# Reading a minibinder interface on a Cof-type hydrolase

The target is a Cof-type hydrolase of the HAD-IIB family, from Eubacteriales.

Target sequence: MIRLIASDLDGTLLQNGAQVLSPEIFKLIPALKKKGIHFIAASGRQYANLRRLFAPLQDEISYIAENGSLCVHEGKVVSSGQIDRGLANEIILDARHQPDCSLLYSSPKKCYVEKGNDRLYDHIKNHVRYNVEMVEDLTTLDALCLKVAICNFDGAHLSFDYFRGKYKDRIKIVTSGNIWFDFIAPNADKGMGLKAIAAHLGVLPDECMTFGDQYNDIEMLSFTPHSYAMANCAEGVERYAAHQTETVEEQLRMLL

Starting binder, 63 residues: MSVEEADRSNPKDYAEDLYLFYVYYKMSGDDEKAKEVYEILKKEFPDFVVNGMNLEDIAEKFR

The predicted pose of the binder on its target:
């Protein structure tokens, strides 16, 4: 019946500020796989960071990374929301001339920062803990562009209106924190990511089970009638799920 | 992935990978491999903490 499970992480599998997954998940995922039930981690996080969270099982699951901009099954990209490279380079060149803007270029395997931006590099490597590389020139990278992000450490609002005013009709621009805004593909979301992996596997929506707690989970929750909003979900999210649960683990146990 | 494939270049990431392998082996009943990984973690990262647990707390939790 259920063949595919997709779960959000932060606020869903990772509750109460947890740094690591509960020990039980490392037992449940293999047991589900033995029953022909595949697991998908669905998150806004970088793919490399997601792989680390699941380290001993990292090759046993699939990933909807970067909020659906990168979907990976069996080490192969089955869907991506890439940005037009000419537009990405235009934005990069523009940002170099703006005060206090630092650039992050996100690709499937790692993200990139330009040499001379040591503060941003340190922040990404040691605080965010993403796979990051310094390069001489972002405009010459061969890596697929999933996202260009701008950091202003004094506040994203100081730079946002300039870029929004110039680029809003050509690309999707979203704030992603107090110091960040992102240029992303307009059609990327976790529901699209689940649809892509399900189609690749020949799995129907009625054979999927989903878990989420936030507004970026709504499309994924809406994809299947077997959807669960976390008991502590953001206001209104529960309307897009058929069920509620205190934990993901309790529902996974019922499938065994 | 195996513990031998873990990236050693970032000490904090490596220590967390060792912890995750320890948990995985305990949960799958492989006490011999769990012990091997715990001893690496203890030797190389004696001050390791995760979710507020030090090495002694970790050993107690999964005893």
């Amino acid at each position: 019946m259920i063949r595919l499970i997709a779960s959000d992480l932060d606020g869903t599998l990772l509750q109460n500020g947890a740094q690591v997954l509960s020990p039980e998940i490392f037992k449940l995922i293999p047991a589900l796989k033995k029953k022909g039930i595949h697991f998908i981690a669905a998150s806004g996080r970088q793919y490399a960071n997601l792989r680390r969270l699941f380290a001993p099982l990292q090759d046993e699951i699939s990933y909807i990374a970067e909020n659906g901009s990168l979907c990976v099954h069996e080490g192969k990209v089955v869907s991506s929301g890439q940005i037009d490279r000419g537009l990405a380079n235009e934005i990069i060149l523009d940002a170099r001339h703006q005060p206090d803007c630092s650039l992050l270029y996100s690709s499937p395997k790692k993200c990139y920062v330009e040499k001379g931006n040591d503060r941003l590099y340190d922040h990404i490597k040691n605080h965010v803990r993403y796979n990051v590389e310094m390069v001489e020139d972002l405009t010459t990278l061969d890596a697929l562009c999933l996202k260009v992000a701008i950091c202003n450490f004094d506040g994203a609002h100081l730079s946002f209106d300039y870029f929004r005013g110039k680029y809003k009709d050509r690309i999707k621009i979203v704030t992603s924190g107090n110091i960040w805004f992102d240029f992303i593909a307009p059609n990327a979301d976790k529901g699209m990511g689940l649809k892509a992996i399900a189609a690749h596997l020949g799995v129907l929506p009625d054979e999927c089970m989903t878990f989420g707690d936030q507004y970026n989970d709504i499309e994924m929750l809406s994809f299947t009638p077997h959807s669960y909003a976390m008991a502590n979900c953001a206001e209104g999210v529960e309307r897009y799920a058929a069920h509620q649960t205190e934990t993901v683990e309790e529902q996974l146990r019922m499938l065994l | 992935m195996s513990v031998e494939e873990a990236d050693r270049s970032n000490p904090k990431d490596y220590a967390e990978d060792l912890y995750l392998f320890y948990v995985y082996y305990k949960m799958s009943g492989d006490d011999e491999k769990a012990k091997e990984v715990y001893e690496i973690l203890k030797k190389e990262f004696p001050d390791f903490v995760v979710n507020g647990m030090n090495l002694e707390d970790i050993a107690e939790k999964f005893r």

The target's site includes loop residues Gly17 to Val20, Ala55 to Gln58 and Arg129, with helical residues such as Pro23, Phe26, Lys27, Arg52 and Leu53. Every structure and binding effect here, however believable, is a prediction and not a measurement.

Each step mutates the binder and compares the result with the parent sequence, meaning the best design so far.

## 1. Position 21

Problem: What does p.Phe21Leu, in the first helix, do to the design?

Solution: It ranks far worse. The binder's Phe21 rests on target Pro56, whereas leucine finds no lasting partner. The pose shifts, and the binder also loses Met1's contact with target Gln58 and the hydrogen bond from its Asn51 backbone to target Gln19. Aromatic rings stack well on proline, which may be why a smaller aliphatic group is a poor substitute.

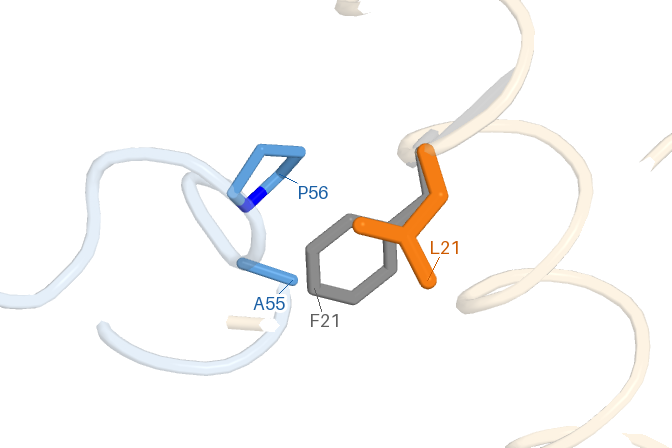
Mutation p.Phe21Leu near target Ala55 and Pro56, with the old side chain gray, the new one orange and target residues blue. Dashes in these pictures mark polar contacts in a single prediction; a bond that most other predictions lack is treated as absent in the text.

## 2. Positions 1, 20 and 62

Problem: How do p.Met1Leu, p.Leu20Asp and p.Phe62Val fare together?

Solution: The variant underperforms badly in silico, with no reliable binding pose. In the parent, Met1 touches target Ala55 and Gln58, Leu20 sits against target Val20, Phe26 and Pro56, and Phe62 meets target Pro23. Burying aspartate's charge among nonpolar groups is plausibly costly, but the other mutations may share the blame.

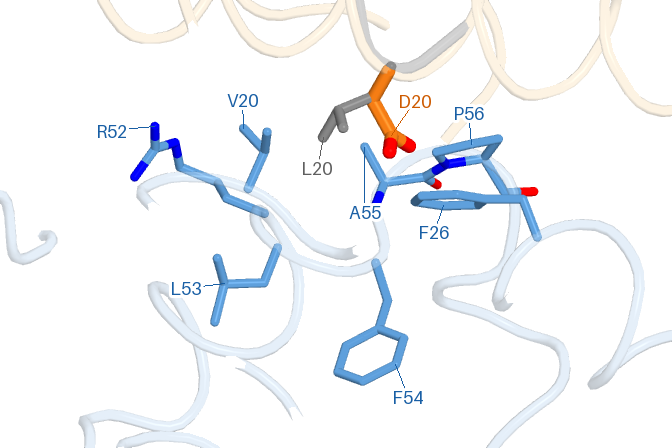
Mutation p.Leu20Asp, overlaid on the parent's pose, near target Val20, Phe26 and Pro56.

## 3. Positions 1 and 20

Problem: What follows from p.Met1Tyr with p.Leu20Val?

Solution: The pair ranks far worse, and the model cannot place the binder with confidence. Valine is nonpolar but shorter than leucine and less comfortable in a helix, so it may fail to reach target Phe26 and Pro56. The terminal tyrosine's effect cannot be separated out.

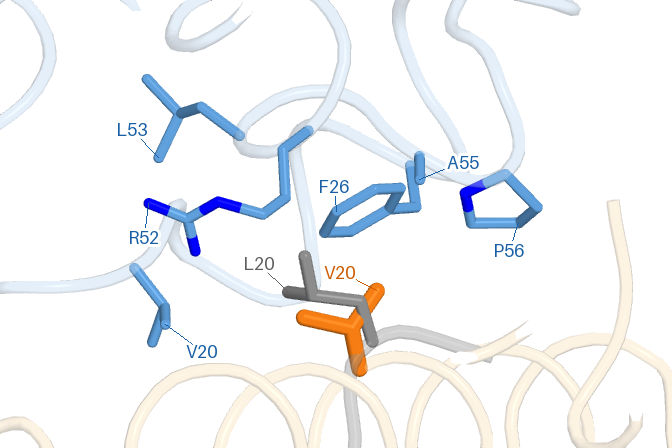
Mutation p.Leu20Val near target Val20, Phe26 and Pro56.

## 4. Position 27

Problem: How does p.Met27Phe, further along the first helix, compare with the parent sequence?

Solution: It underperforms by a wide margin. Both side chains lie against target Pro23 and Lys27, and the variant even adds contacts, from binder Glu16 to target Val20 and binder Phe21 to target Ala55. The contacts do not explain the loss; perhaps flexible methionine fits where a rigid ring cannot settle.

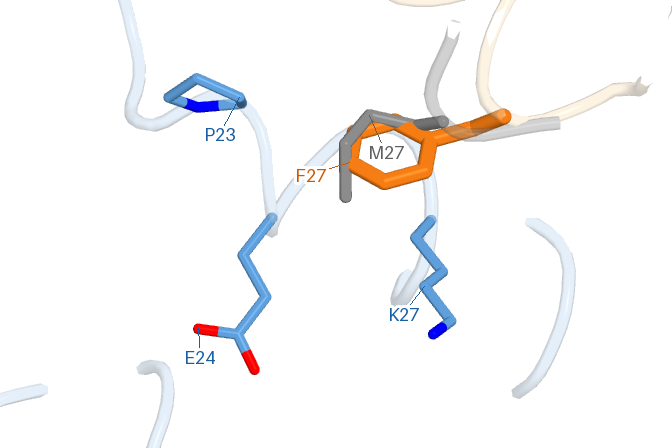
Mutation p.Met27Phe beside target Pro23, Glu24 and Lys27.

## 5. Positions 16 and 20

Problem: What happens when the first helix takes p.Glu16Phe and p.Leu20Arg?

Solution: The design ranks much worse. Binder Phe16 touches target Gln19, Val20 and Arg129 but gives up glutamate's salt bridge to Arg129. Binder Arg20 abandons leucine's nonpolar partners and hydrogen-bonds to the backbone of target Arg52 and Leu53, bringing positive charge near target Arg129. Trading attraction for repulsion is a likely cause, though neither mutation is tested alone.

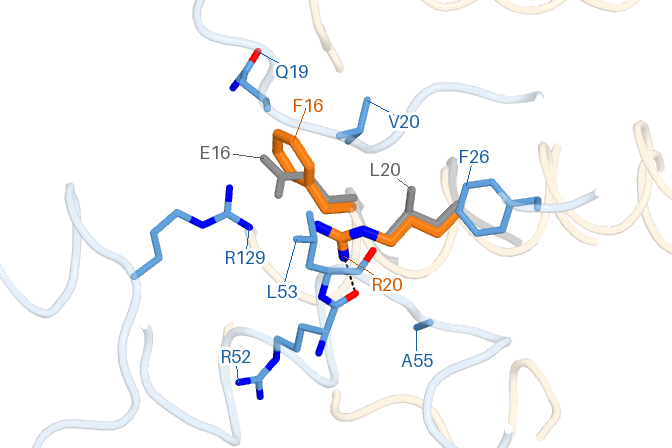
Mutations p.Leu20Arg and p.Glu16Phe among target Val20, Phe26, Arg52 and Arg129.

## 6. Positions 13 and 51

Problem: What is the effect of p.Asp13Glu in the first helix and p.Asn51Arg in a loop?

Solution: Together they rank far worse. Binder Asp13 forms salt bridges with target Arg52 and Arg129; the longer glutamate keeps only Arg52, adding a hydrogen bond through its own backbone. Binder Arg51 leans on target Val20 and loses asparagine's hydrogen bonds to target Gln19. Either loss could matter.

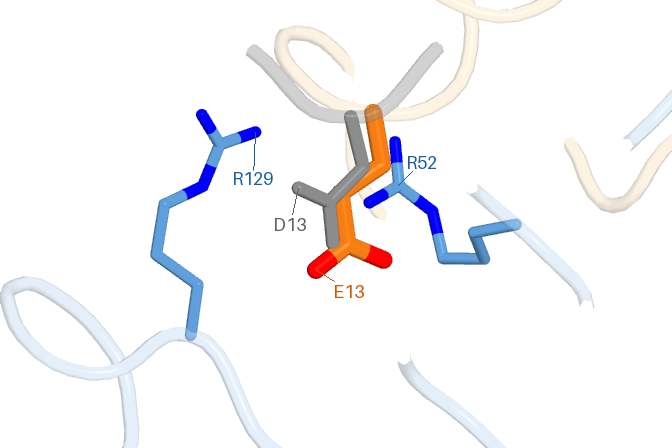
Mutation p.Asp13Glu with target Arg52 and Arg129.

## 7. Positions 20 and 24

Problem: How does the first helix respond to p.Leu20Ser and p.Tyr24Gln?

Solution: The result is far worse in rank, and no dependable pose emerges. The parent's Leu20 and Tyr24 both cover target Phe26 and Pro56, with Tyr24 also reaching target Leu57. Replacing both with smaller polar groups probably leaves this hydrophobic patch without a partner.

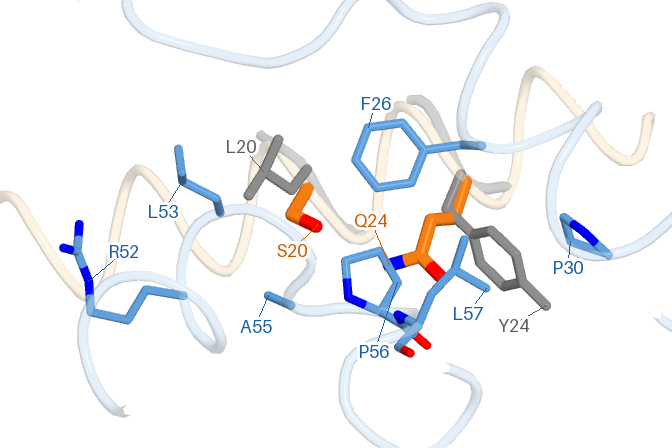
Mutations p.Tyr24Gln and p.Leu20Ser, overlaid on the parent's pose, near target Phe26, Pro56 and Leu57.

## 8. Position 51

Problem: What does the loop mutation p.Asn51Asp do?

Solution: It outperforms the parent sequence in silico. Like asparagine, binder Asp51 hydrogen-bonds to the backbone of target Gln19. The bond from its own backbone disappears, but it now nestles against target Ala18 and Gln19. A carboxylate is a strong acceptor for backbone NH groups, which may explain the gain. This variant becomes the parent sequence.

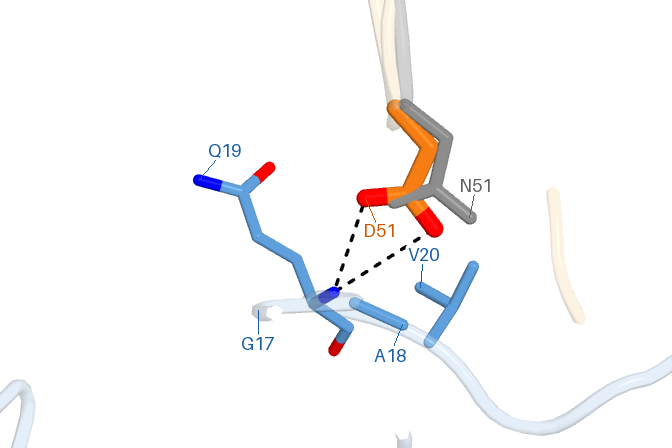
Mutation p.Asn51Asp beside the target loop from Gly17 to Val20.

## 9. Positions 21, 27 and 50

Problem: Where do p.Phe21Gln, p.Met27Lys and p.Val50Thr leave the design?

Solution: It ranks far below the parent, without a trustworthy pose. Each mutation makes a nonpolar contact more polar: binder Phe21 on target Ala55 and Pro56, binder Met27 on target Pro23 and Lys27, and binder Val50 on target Val20. The new lysine might also repel the target's Lys27. No single culprit can be identified.

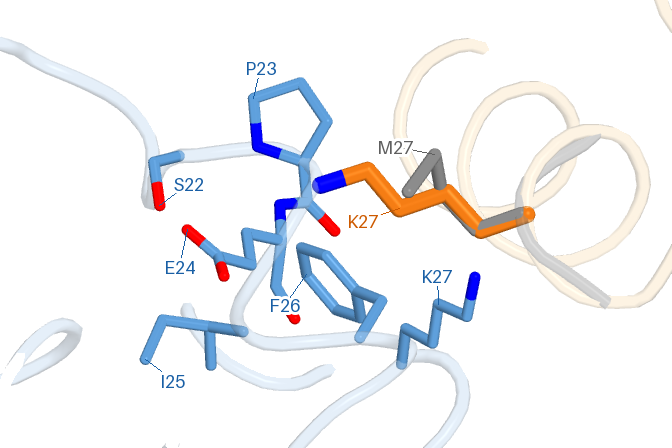
Mutation p.Met27Lys, overlaid on the parent's pose, near target Pro23, Glu24 and Lys27.

## 10. Positions 20, 23 and 62

Problem: What comes of combining p.Leu20Trp, p.Val23Ala and p.Phe62Trp?

Solution: The combination underperforms heavily, and its placement on the target is uncertain. Tryptophan may be too bulky for leucine's space by target Val20, Phe26 and Pro56. Meanwhile binder Val23 and Phe62, which both touch target Pro23, shrink and grow respectively. Staying hydrophobic is apparently not enough.

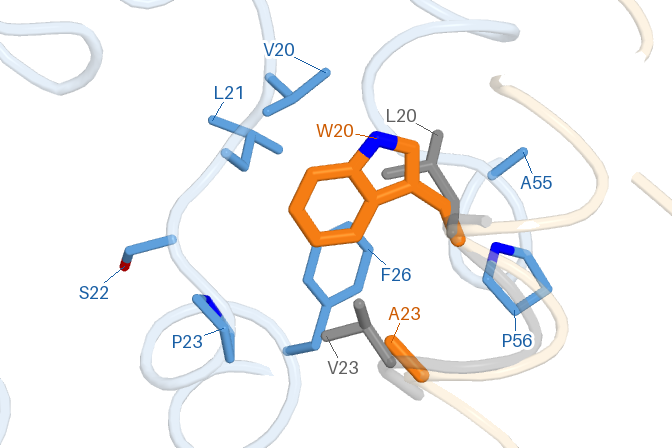
Mutations p.Leu20Trp and p.Val23Ala near target Val20, Pro23, Phe26 and Pro56.

## 11. Positions 17 and 20

Problem: How do p.Asp17Glu and p.Leu20Asn, both in the first helix, perform?

Solution: They rank better and pass into the parent sequence. Binder Asp17 only grazes target Arg52 and Ala55, while glutamate reaches far enough to lie against Arg52. Binder Asn20 gives up target Val20 and Pro56, keeps Phe26, and hydrogen-bonds to the backbone of target Arg52, Leu53 and Ala55. Its neutral amide seems to satisfy that backbone without burying a charge, though the credit belongs to the pair.

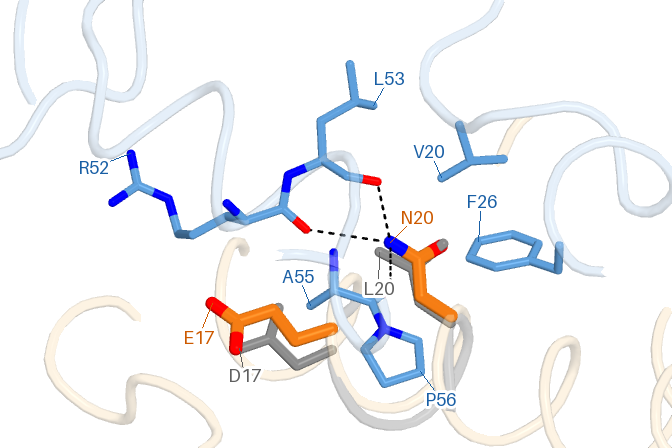
Mutations p.Leu20Asn and p.Asp17Glu near target Phe26, Arg52, Leu53 and Ala55.

## 12. Positions 6, 12 and 17

Problem: What results from p.Ala6Ile, p.Lys12Ala and p.Glu17Ile?

Solution: This variant outperforms its parent, so all three mutations are kept. Binder Lys12 lies against target Arg129, a like charge; alanine removes that charge and hydrogen-bonds to Arg129 through its backbone. Binder Ile17 adds target Ala55 to the Arg52 contact, and binder Glu16 gains a salt bridge to target Arg52 and a contact with target Val20. Loop position 6 has no stable target contact either way. Relief of repulsion is an appealing explanation, but it is not isolated.

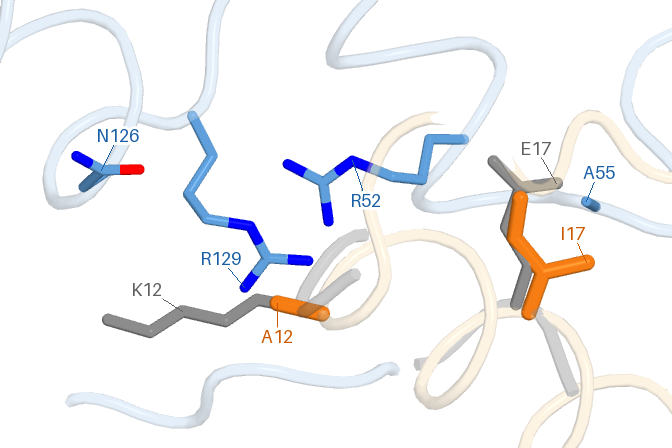
Mutations p.Glu17Ile and p.Lys12Ala near target Arg52, Ala55 and Arg129.

## 13. Positions 17 and 39

Problem: What happens with p.Ile17Glu and, in the second helix, p.Glu39Asp?

Solution: The ranking is essentially unchanged, and the parent stays. Binder Glu17 touches target Arg52 and Ala55 just as isoleucine does, although binder Glu16 loses its bridge to Arg52. Position 39 makes no lasting target contact. This suggests that isoleucine is not the main source of the previous gain.

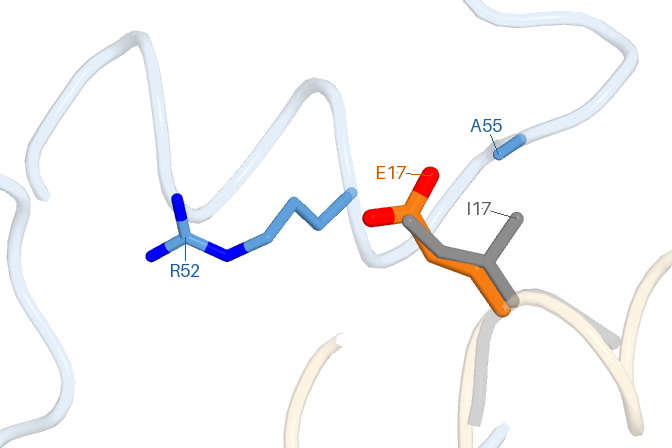
Mutation p.Ile17Glu beside target Arg52 and Ala55.

## 14. Positions 16 and 20

Problem: How does the design take p.Glu16Val with p.Asn20Leu?

Solution: It ranks about level and is not adopted. Binder Val16 loses the salt bridges to target Arg52 and Arg129 and merely brushes target Val20. Binder Leu20 exchanges backbone hydrogen bonds for packing against target Val20, Phe26, Leu53 and Pro56. Nearby, binder Phe21 gains target Ala55, while binder Val23 loses target Phe26 and binder Val50 loses target Gln19. The changes may offset each other, or Glu16's bridges may be dispensable.

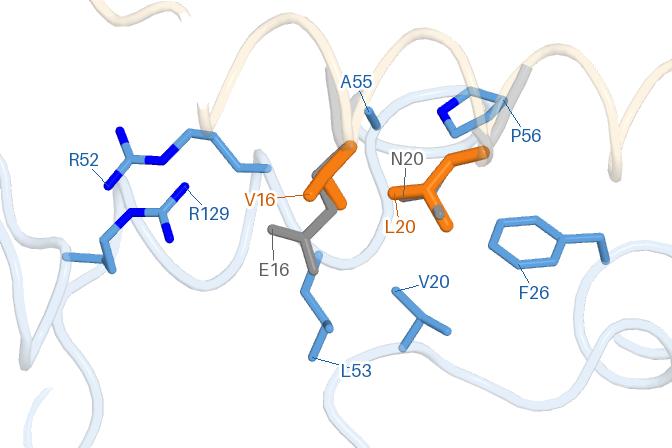
Mutations p.Asn20Leu and p.Glu16Val among target Val20, Phe26, Arg52 and Arg129.

## 15. Positions 8, 51 and 61

Problem: What do p.Arg8Lys, p.Asp51Glu and p.Lys61Tyr achieve together?

Solution: They neither outperform nor underperform the parent, which is retained. Binder Glu51 keeps aspartate's contact with target Ala18 and its bond to the Gln19 backbone, and also bonds to the backbone of target Val20. Either acid appears to suit this loop. Binder position 8 has no persistent target contact, and position 61 only skims target Pro23 with either residue.

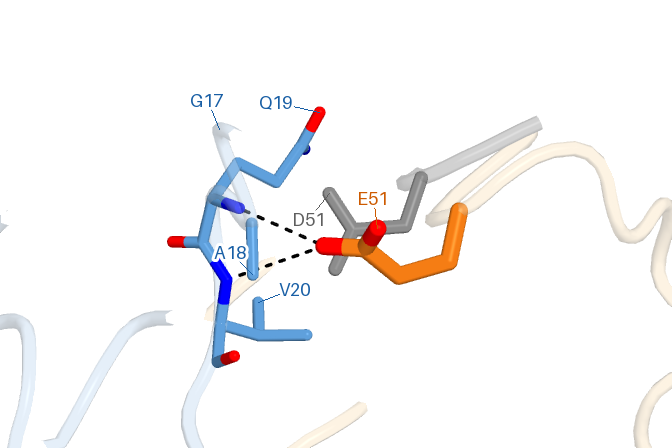
Mutation p.Asp51Glu beside target Gly17, Ala18, Gln19 and Val20.

## 16. Positions 12 and 16

Problem: How do p.Ala12Val and p.Glu16Gln compare with the parent sequence?

Solution: The two designs rank about equally, so nothing carries forward. Binder Val12 rests on target Arg129 in place of alanine's backbone bond. Binder Gln16 still touches target Val20 and replaces the salt bridges with hydrogen bonds to target Arg129 and the Gln19 backbone, while binder Val50 loses target Gln19. Again, position 16 seems not to require a charge.

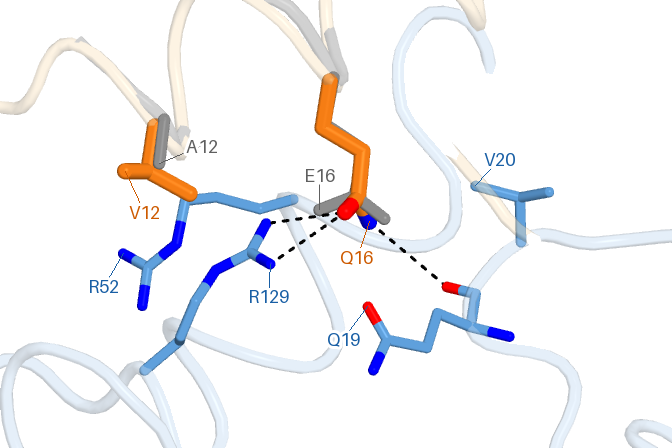
Mutations p.Glu16Gln and p.Ala12Val near target Gln19, Val20, Arg52 and Arg129.

## 17. Position 19

Problem: What does p.Tyr19Arg do in the first helix?

Solution: It makes no appreciable difference to the rank, and tyrosine stays. Both side chains lie on target Val20, and arginine adds a hydrogen bond to the backbone of target Leu21. Its long aliphatic stem probably stands in for the ring.

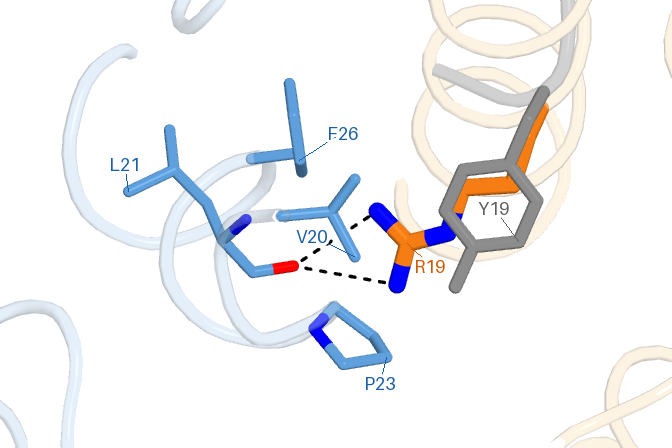
Mutation p.Tyr19Arg near target Val20, Leu21, Pro23 and Phe26.

## 18. Positions 10, 12 and 20

Problem: What is the outcome of p.Asn10Asp, p.Ala12Glu and p.Asn20Leu?

Solution: The variant roughly ties with the parent and does not replace it. Binder Asp10 forms a salt bridge with target Lys125, which asparagine hardly reaches, and binder Glu12 forms one with target Arg129. Leu20 again trades backbone bonds for nonpolar packing; binder Met1 gains target Ala55 and binder Val23 loses target Phe26. The added bridges bring no net benefit, perhaps because exposed charges are already well solvated.

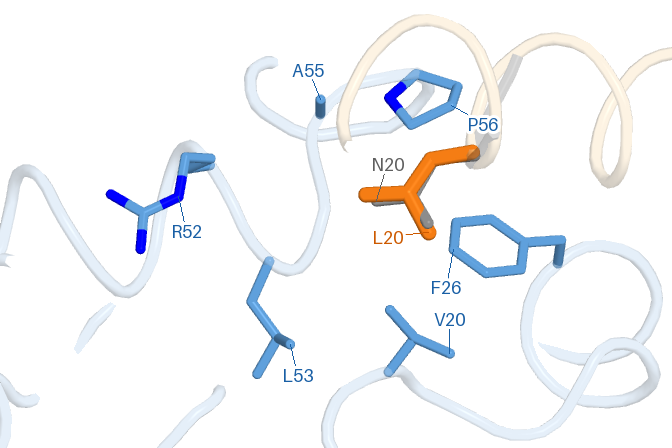
Mutation p.Asn20Leu among target Val20, Phe26, Leu53 and Pro56.

## What this target wants

The best design comes from step 12 and carries p.Ala6Ile, p.Lys12Ala, p.Asp17Ile, p.Leu20Asn and p.Asn51Asp. It ranks far better than the start, with a confidently predicted interface.

Final sequence: MSVEEIDRSNPADYAEILYNFYVYYKMSGDDEKAKEVYEILKKEFPDFVVDGMNLEDIAEKFR

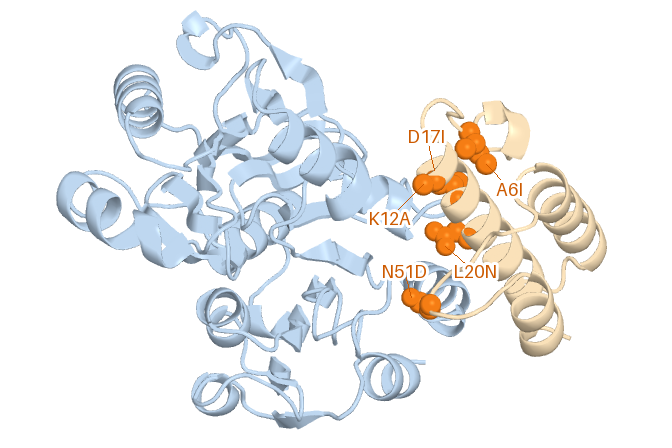
The final complex, with the target pale blue, the binder pale orange and side chains that differ from the start as orange spheres.

The predictions favor a first helix that covers the target's nonpolar patch: Phe21 on target Pro56, Tyr24 on target Phe26, Pro56 and Leu57, and Val23 and Met27 on target Pro23. Binder Val50 and Phe62 extend this cover to target Val20 and Pro23. The clearest things to avoid are leucine at 21 and phenylalanine at 27, each very costly alone.

Binder position 20 accommodates leucine for packing or asparagine for backbone hydrogen bonds. Aspartate, valine, arginine, serine and tryptophan there appear only in much poorer designs, always alongside other mutations. At binder position 51, the predictions favor an acid facing the backbone of target Gln19.

Near target Arg52 and Arg129, the models favor keeping binder Asp13 and avoiding positive charge at positions 12 and 20, although these effects are not isolated. Binder positions 16, 17 and 19 tolerate several side chains, and extra salt bridges or hydrogen bonds at the edge of the site do not by themselves promise stronger predicted binding.